# Mutations of a nanobody directed at Shewanella TonB

The surface covered by the binder in this study lay across β-strands of the energy transducer TonB from Shewanella. Such strands can offer a partner both exposed side chains and, along a free edge, backbone groups for hydrogen bonding.

The target sequence, possibly a single domain, was: MSREGWVNVEETVNEQGFVSHVEVLGSKGGKQFETETVKAVSKWRYAPKFVDGKPVSAKTWSKISFTL

The starting binder, a 126-residue nanobody, was: QVQLQESGGGLVQAGGSLRLSCAASGSIDDIVVMGWYRQAPGKEREFVAGIYLNGKPYYADSVKGRFTISRDNAKNTVYLQMNSLKPEDTAVYYCAVSWDGSLGTPYQGIGGTIYWGQGTQVTVSS

Predicted structure:
Amino acid sequence: MSREGWVNVEETVNEQGFVSHVEVLGSKGGKQFETETVKAVSKWRYAPKFVDGKPVSAKTWSKISFTL
Amino acid sequence: QVQLQESGGGLVQAGGSLRLSCAASGSIDDIVVMGWYRQAPGKEREFVAGIYLNGKPYYADSVKGRFTISRDNAKNTVYLQMNSLKPEDTAVYYCAVSWDGSLGTPYQGIGGTIYWGQGTQVTVSS
Repeated sequence: MSREGWVNVEETVNEQGFVSHVEVLGSKGGKQFETETVKAVSKWRYAPKFVDGKPVSAKTWSKISFTL
Repeated sequence: QVQLQESGGGLVQAGGSLRLSCAASGSIDDIVVMGWYRQAPGKEREFVAGIYLNGKPYYADSVKGRFTISRDNAKNTVYLQMNSLKPEDTAVYYCAVSWDGSLGTPYQGIGGTIYWGQGTQVTVSS
């Protein structure tokens, strides 16, 4: 896609570092950007968060920009 | 770039109510989240409430159930309805905006730039 826009998401990262849930918090540029962002972000992997030596589920936030 | 104009502060007795407003103008098209922070004398600035573009609100534990944040997208204005006010709520209240959603969250956001207004004084007498 070559149109301008952005999508802001909240991601739930599970104890294994996979994105288990994506919630759209806002967007600009149309629904297509939201759909593509959720699809892409759902495949992302993170290092797990540890509390007291144990992996825990955690939230993180991203803004994905689409530029010309 | 963006201008934030807070209003609605003042002096109120404990148990009373105030409604704060913050109107945003200028480069506002990409604001992701609007909200409020406060700073009491001798204390660190602390998060109060935020609201995302989709209307989802969130609050600091200390104000849940007493404060309600809302927004009017047509006016680019955010409001903080403060009920059941306590002397501990006395502070300068700052309107805040972020382009990446990193307002009061426990995770460090990507980007993390927050713009502040000049603040409005809220004083709650016992």

No experiment stood behind the structures or binding outcomes; all were computed predictions. Residues were numbered sequentially along each chain, not by an antibody scheme. Each candidate was made by mutating the running best, initially the starting binder, and replaced it only if predicted to bind better.

## Asn54Ser

Asn54Ser, in the binder's CDR2 loop, lowered predicted binding relative to the running best. Neither nanobody could be placed reliably on TonB, so contacts offered no explanation.

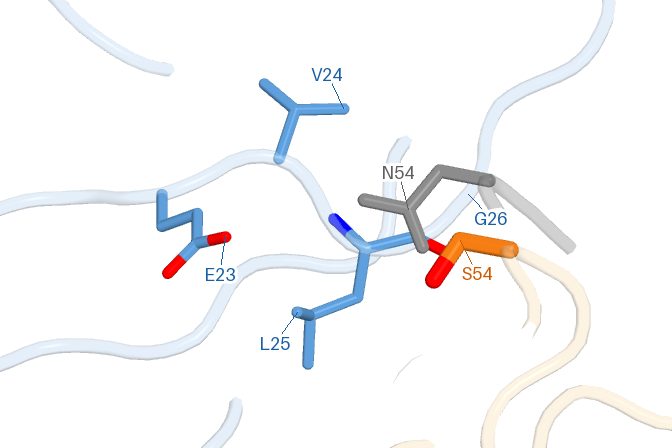
Asn54Ser is shown with the old side chain gray, the new one orange, and target Glu23, Val24, Leu25 and Gly26 blue. These views use one predicted model apiece and draw its polar contacts as dashes; the description keeps to bonds found in a majority of the models.

## Tyr52Gly/Pro106Ala

The Tyr52Gly/Pro106Ala mutations reduced predicted affinity. Removing an aromatic ring from CDR2 and a proline from CDR3 may have loosened both loops, but the binding geometry remained uncertain.

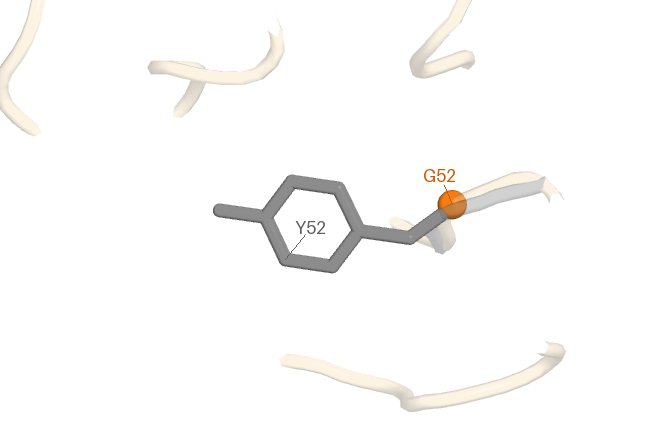
Tyr52Gly is shown with the old binder overlaid on the new pose and no target residue near enough to draw.

## Val32Leu

Judged against the running best, Val32Leu conferred diminished binding in the model. The longer CDR1 side chain yielded no dependable complex from which to infer a cause.

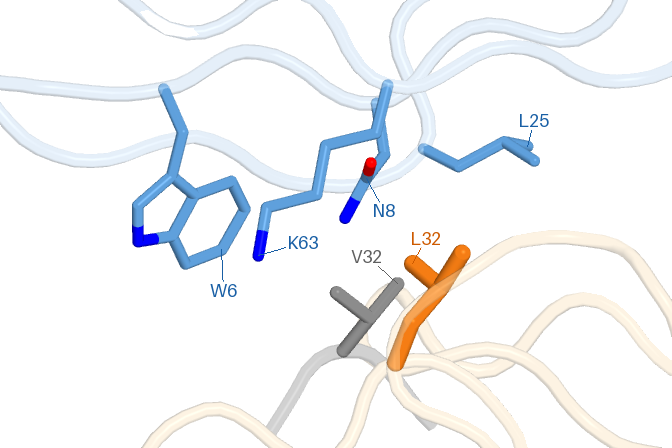
Val32Leu is shown with target Trp6, Asn8, Leu25 and Lys63.

## Trp99Thr

With Trp99Thr in CDR3, the binder was predicted to far outbind the running best, and the mutation was carried forward. A credible complex emerged, with a backbone hydrogen bond between binder Thr99 and target Lys63. Elsewhere, CDR1 met target Trp6 and Lys63, CDR2 ran alongside target Glu23 to Leu25, and CDR3 covered target Trp61. Threonine's own contact was modest, so removing the bulky indole may have let the loops settle.

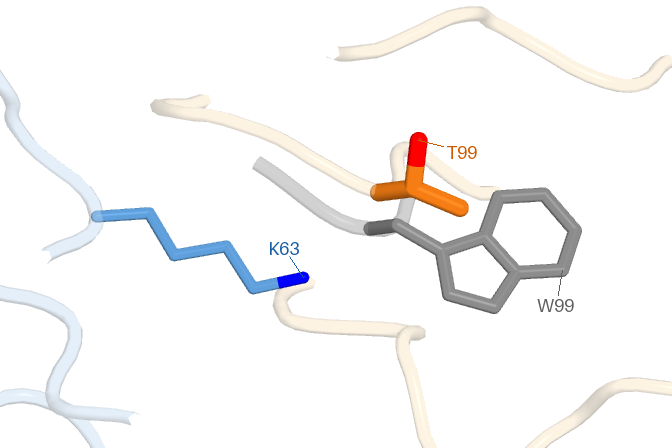
Trp99Thr is shown with target Lys63.

## Thr105Phe/Tyr107Met

For predicted binding, Thr105Phe/Tyr107Met in CDR3 was detrimental. Phenylalanine rested against target Trp61 as threonine had, and methionine engaged that ring where tyrosine had only grazed it. However, binder Gly101 lost its backbone hydrogen bond to target Asn8, and binder Ser102 left Trp61, losses that perhaps outweighed the added hydrophobic contact.

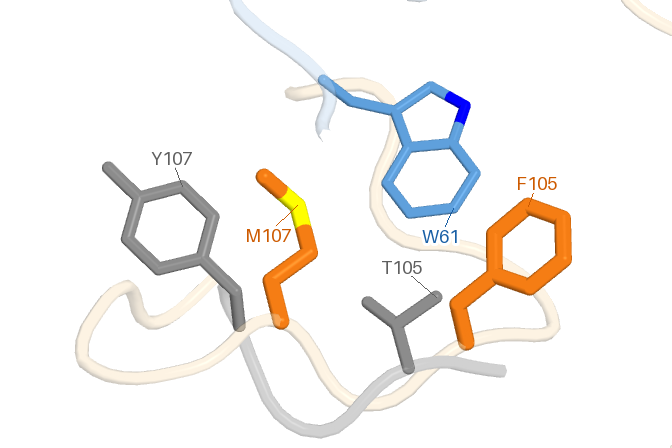
Thr105Phe/Tyr107Met is shown with target Trp61.

## Asp30Phe/Asn54Ala

When Asp30Phe/Asn54Ala was introduced, the computed verdict was severe impairment. In CDR1, Asp30 had formed a salt bridge and a backbone hydrogen bond with target Lys63, while binder Asn54 had bonded to the backbone of target Val24 and Leu25. Neither new side chain could make polar contacts, which may explain why the complex became uncertain.

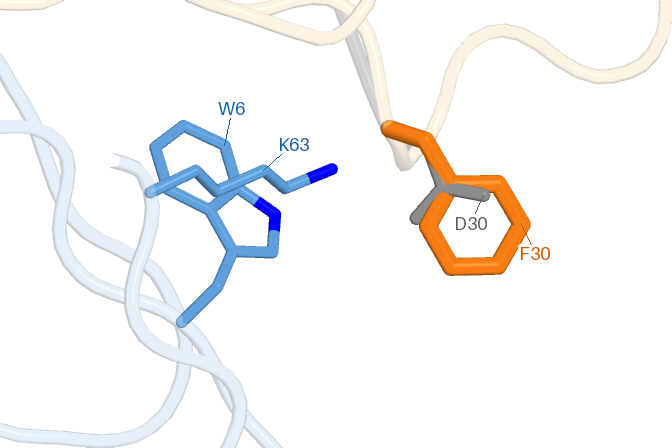
Asp30Phe is overlaid on the earlier pose, with target Trp6 and Lys63.

## Tyr52Pro/Asn54Tyr

Tyr52Pro/Asn54Tyr sent predicted binding sharply down. Both original CDR2 residues had lain against target Leu25, and Tyr52 had hydrogen-bonded to target Trp61. No reliable placement survived, possibly because proline distorted the loop or the new tyrosine crowded the target strand.

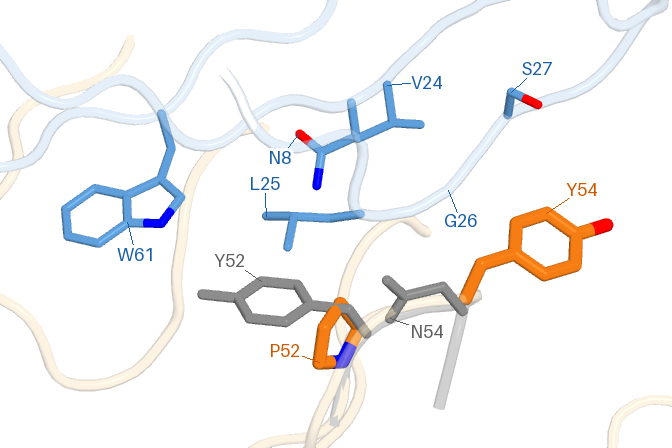
Tyr52Pro/Asn54Tyr is overlaid on the earlier pose, with target Asn8, Val24 to Ser27, and Trp61.

## Asp29Thr/Tyr52Asp/Ser102Tyr

The Asp29Thr/Tyr52Asp/Ser102Tyr mutations greatly reduced modelled affinity and left the docking unresolved. Binder Asp29 had made a backbone hydrogen bond to target Trp6, binder Tyr52 had touched target Leu25 and Trp61, and binder Ser102 had leaned on that tryptophan. A carboxylate beside leucine was plausibly costly, although all three loops changed together.

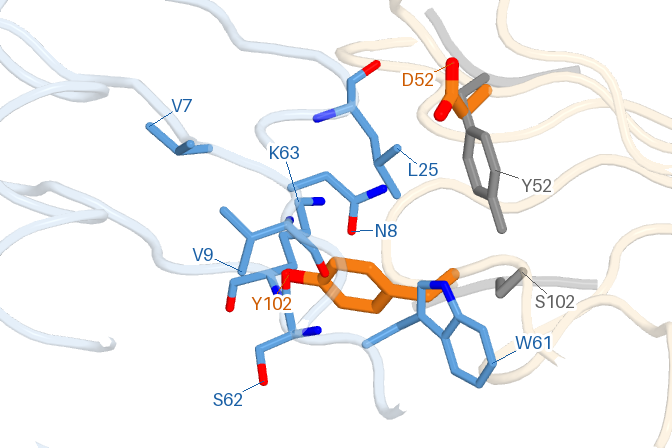
Tyr52Asp and Ser102Tyr are overlaid on the earlier pose, with target residues including Asn8, Leu25, Trp61 and Lys63.

## Val32Leu/Lys56Arg/Gly101Pro

Judged against the running best, Val32Leu/Lys56Arg/Gly101Pro conferred improved predicted binding, and all three mutations were kept. Binder Leu32 retained valine's contacts with target Trp6 and Asn8 but exchanged Lys63 for Leu25 and Gly26. In CDR2, Arg56 preserved lysine's salt bridges to target Glu10 and Glu23. In CDR3, Pro101 gave up glycine's backbone hydrogen bond to target Asn8 and set its nonpolar ring against Leu25 and Trp61.

Hydrogen bonds also shifted. Binder Asp30 gained one to target Trp6 and binder Asn54 one to target Glu23, while the earlier ones from binder Asp29, Asp30 and Tyr52 disappeared. Fuller burial of target Leu25 was a plausible source of the gain, but no single mutation could be credited, and Val32Leu alone had been unfavorable in the starting binder.

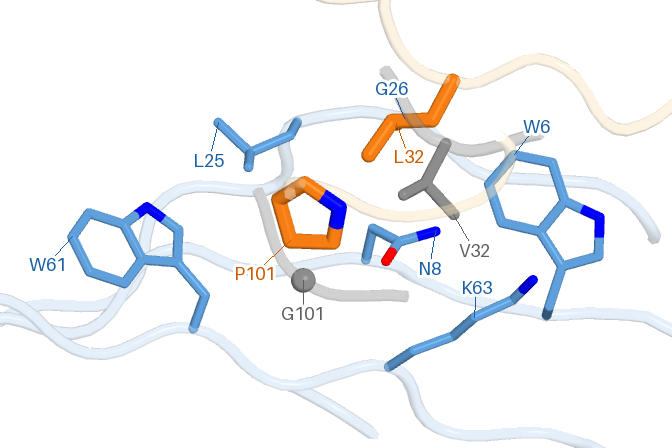
Val32Leu and Gly101Pro are shown with target Trp6, Asn8, Leu25, Gly26, Trp61 and Lys63.

## Tyr52Ser/Arg56Lys/Asp100Leu

With Tyr52Ser/Arg56Lys/Asp100Leu in place, the binder was predicted to fall far short of the running best, and it found no settled orientation. Lysine had previously bridged the same target glutamates as arginine, and binder Asp100 had lacked a stable partner. Suspicion therefore fell on removing the tyrosine ring from target Leu25, though this was not isolated.

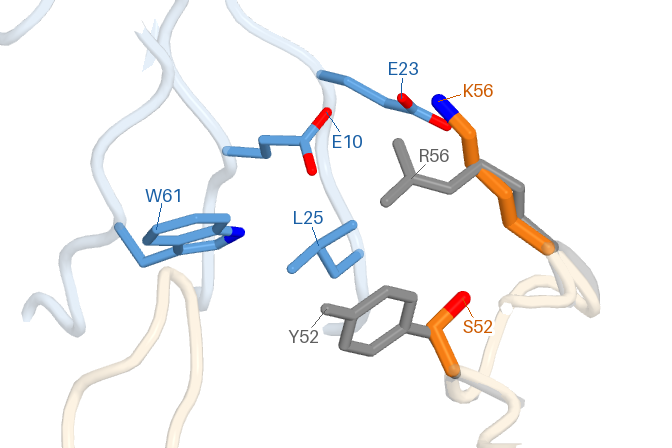
Tyr52Ser and Arg56Lys are overlaid on the earlier pose, with target Glu10, Glu23, Leu25 and Trp61.

## Leu32Phe/Tyr52Arg

For computed binding, Leu32Phe/Tyr52Arg was strongly detrimental. Both original residues had helped cover target Leu25, and the candidate lacked a trustworthy fit. Phenylalanine may have been too large for the space between target Trp6 and Leu25, or arginine too polar for its setting.

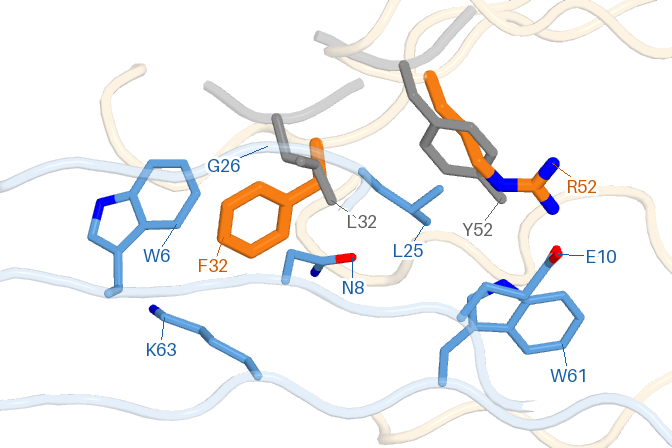
Leu32Phe/Tyr52Arg is shown with target residues including Trp6, Glu10, Leu25 and Trp61.

## Asn54Ser

When Asn54Ser was introduced into the current running best, the predicted verdict was essentially no change, and it was not retained. Serine lost asparagine's hydrogen bonds to target Glu23 and Val24, but kept the backbone pairing and packing with target Leu25 and added a hydrogen bond to its backbone. The small hydroxyl side chain apparently compensated here, unlike in the starting binder.

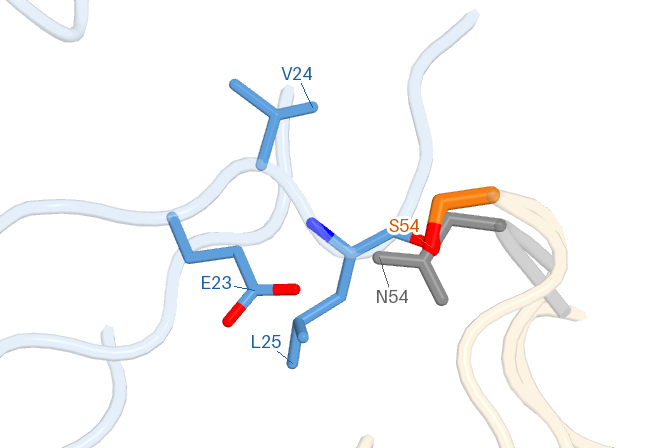
Asn54Ser is shown with target Glu23, Val24 and Leu25.

## Leu32Tyr/Leu53His

Leu32Tyr/Leu53His brought predicted binding steeply down, leaving no well-defined complex. Binder Leu53 had paired backbones with target Leu25, and both mutated leucines had lain over target Gly26. Glycine allows a close approach, which rigid, more polar rings may have obstructed.

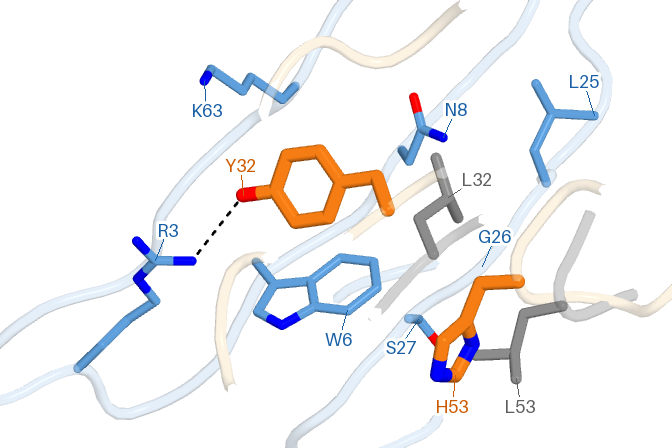
Leu32Tyr/Leu53His is shown with target residues including Trp6, Asn8, Leu25 and Gly26.

## Leu32Phe/Tyr52Ile/Asn54Asp

The Leu32Phe/Tyr52Ile/Asn54Asp mutations greatly reduced expected affinity. All three original residues had touched target Leu25, and the candidate could not be docked with confidence. Altered packing was one possible cause; another was repulsion between the new aspartate and target Glu23.

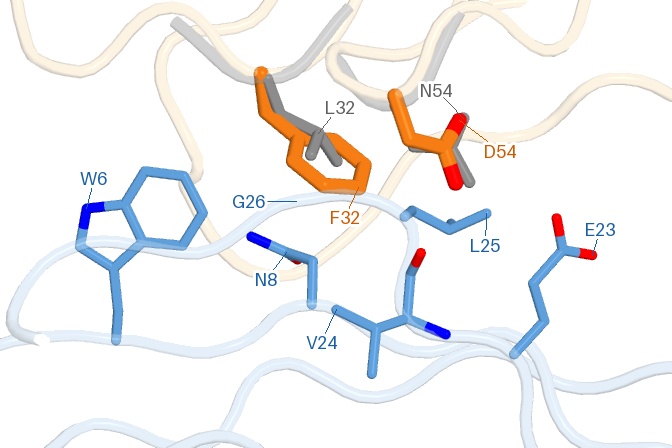
Leu32Phe and Asn54Asp are overlaid on the earlier pose, with target Trp6, Asn8 and Glu23 to Gly26.

## Tyr52Ile/Arg56Asn/Tyr107Met

Against the running best, Tyr52Ile/Arg56Asn/Tyr107Met conferred much weaker predicted binding and an indeterminate interface. Binder Tyr107 had made no persistent contact, so the likelier causes were losing the ring on target Leu25 and substituting short, neutral asparagine for the arginine that bridged target Glu10 and Glu23.

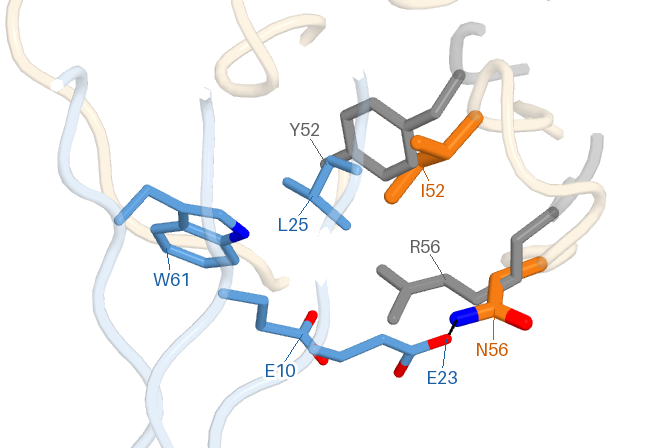
Tyr52Ile and Arg56Asn are shown with target Glu10, Glu23, Leu25 and Trp61.

## Asp100Tyr/Pro101Thr

With Asp100Tyr/Pro101Thr in CDR3, the binder was modelled to underperform the running best by a wide margin. Unlike the unengaged aspartate, tyrosine reached target Trp6 and Lys63 and made a backbone hydrogen bond to Asn8. Threonine, however, merely brushed target Asn8, abandoning proline's contacts with Leu25 and Trp61. The new interactions seemingly could not replace that hydrophobic packing.

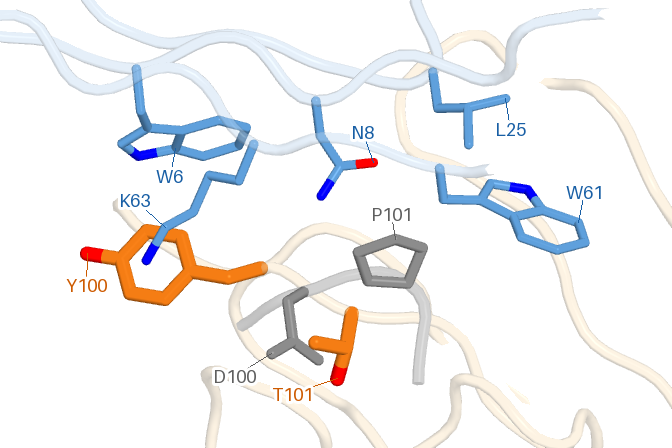
Asp100Tyr/Pro101Thr is shown with target Trp6, Asn8, Leu25, Trp61 and Lys63.

## Asn54Ser/Thr99Trp/Pro101Gly

For predicted binding, Asn54Ser/Thr99Trp/Pro101Gly was detrimental. Serine again held target Leu25, but tryptophan lost threonine's glancing contact with target Asn8, and glycine lost proline's hold on target Leu25 and Trp61. The complex persisted, with binder Asp30 gaining packing against target Trp6 and a salt bridge to target Lys28. Since Asn54Ser alone had been neutral in this background, the CDR3 reversions probably bore the cost.

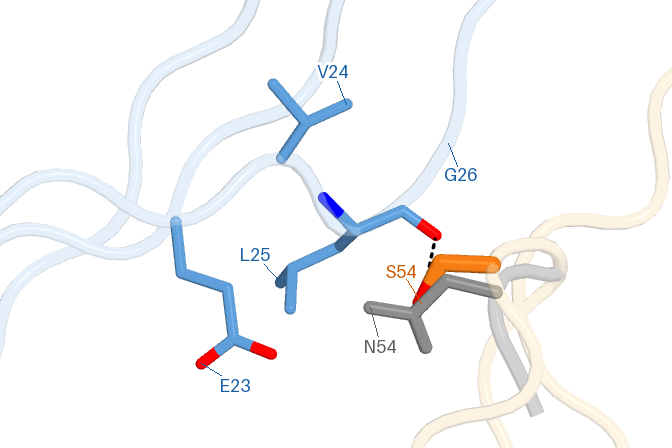
Asn54Ser is shown with target Glu23, Val24, Leu25 and Gly26.

## Thr105Gly/Gln108Glu

When Thr105Gly/Gln108Glu was introduced, the computed verdict was improvement, and both mutations were kept. Neither CDR3 position contacted the target consistently, before or after. Instead, binder Asp100 came to rest on target Trp61, and binder Tyr107 gained packing and a hydrogen bond with target Glu10. The effect seemed indirect, with glycine's flexibility or glutamate's charge perhaps repositioning the loop.

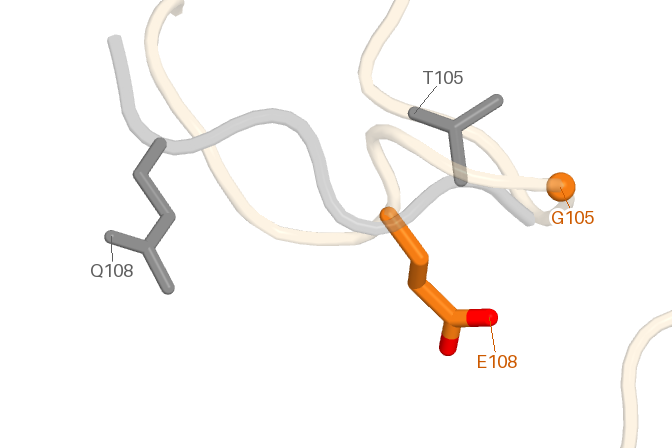
Thr105Gly/Gln108Glu is shown with the old binder overlaid on the new pose and no target residue near enough to draw.

## Val32Leu/Lys56Arg/Trp99Thr/Gly101Pro/Thr105Gly/Gln108Glu

These accumulated mutations gave the best design overall, predicted to bind far better than the start through an interface modelled with moderate confidence.

Its sequence was: QVQLQESGGGLVQAGGSLRLSCAASGSIDDILVMGWYRQAPGKEREFVAGIYLNGRPYYADSVKGRFTISRDNAKNTVYLQMNSLKPEDTAVYYCAVSTDPSLGGPYEGIGGTIYWGQGTQVTVSS

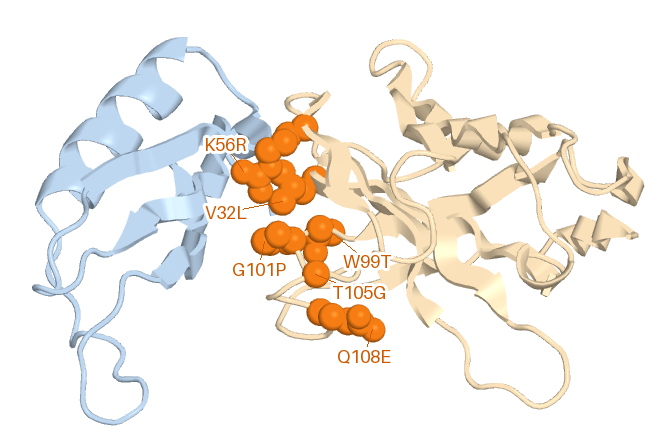
The whole complex is shown with the target pale blue, the binder pale orange, and side chains that differed from the start as orange spheres.

The predictions favored a binder that enclosed target Leu25 and covered nearby Trp6 and Trp61, using aliphatic Leu32, aromatic Tyr52 and compact Pro101. They also favored backbone pairing with target Leu25 through binder Leu53 and a small, neutral polar residue at 54, either asparagine or, once the interface had formed, serine. Around this center, a long cation at binder position 56 suited target Glu10 and Glu23, while binder Asp30 hydrogen-bonded to target Trp6. In CDR3, threonine was preferred to tryptophan at 99, and Gly105 with Glu108 accompanied a loop that laid Asp100 on target Trp61 and its own Tyr107 across target Glu10, Thr60 and Trp61.

The predictions disfavored candidates that put aromatic rings at binder position 32, replaced Asp30, Tyr52, Leu53 or Pro101, or removed the charge at 56. Each of these changes was tested only alongside others, so its individual cost remained an inference.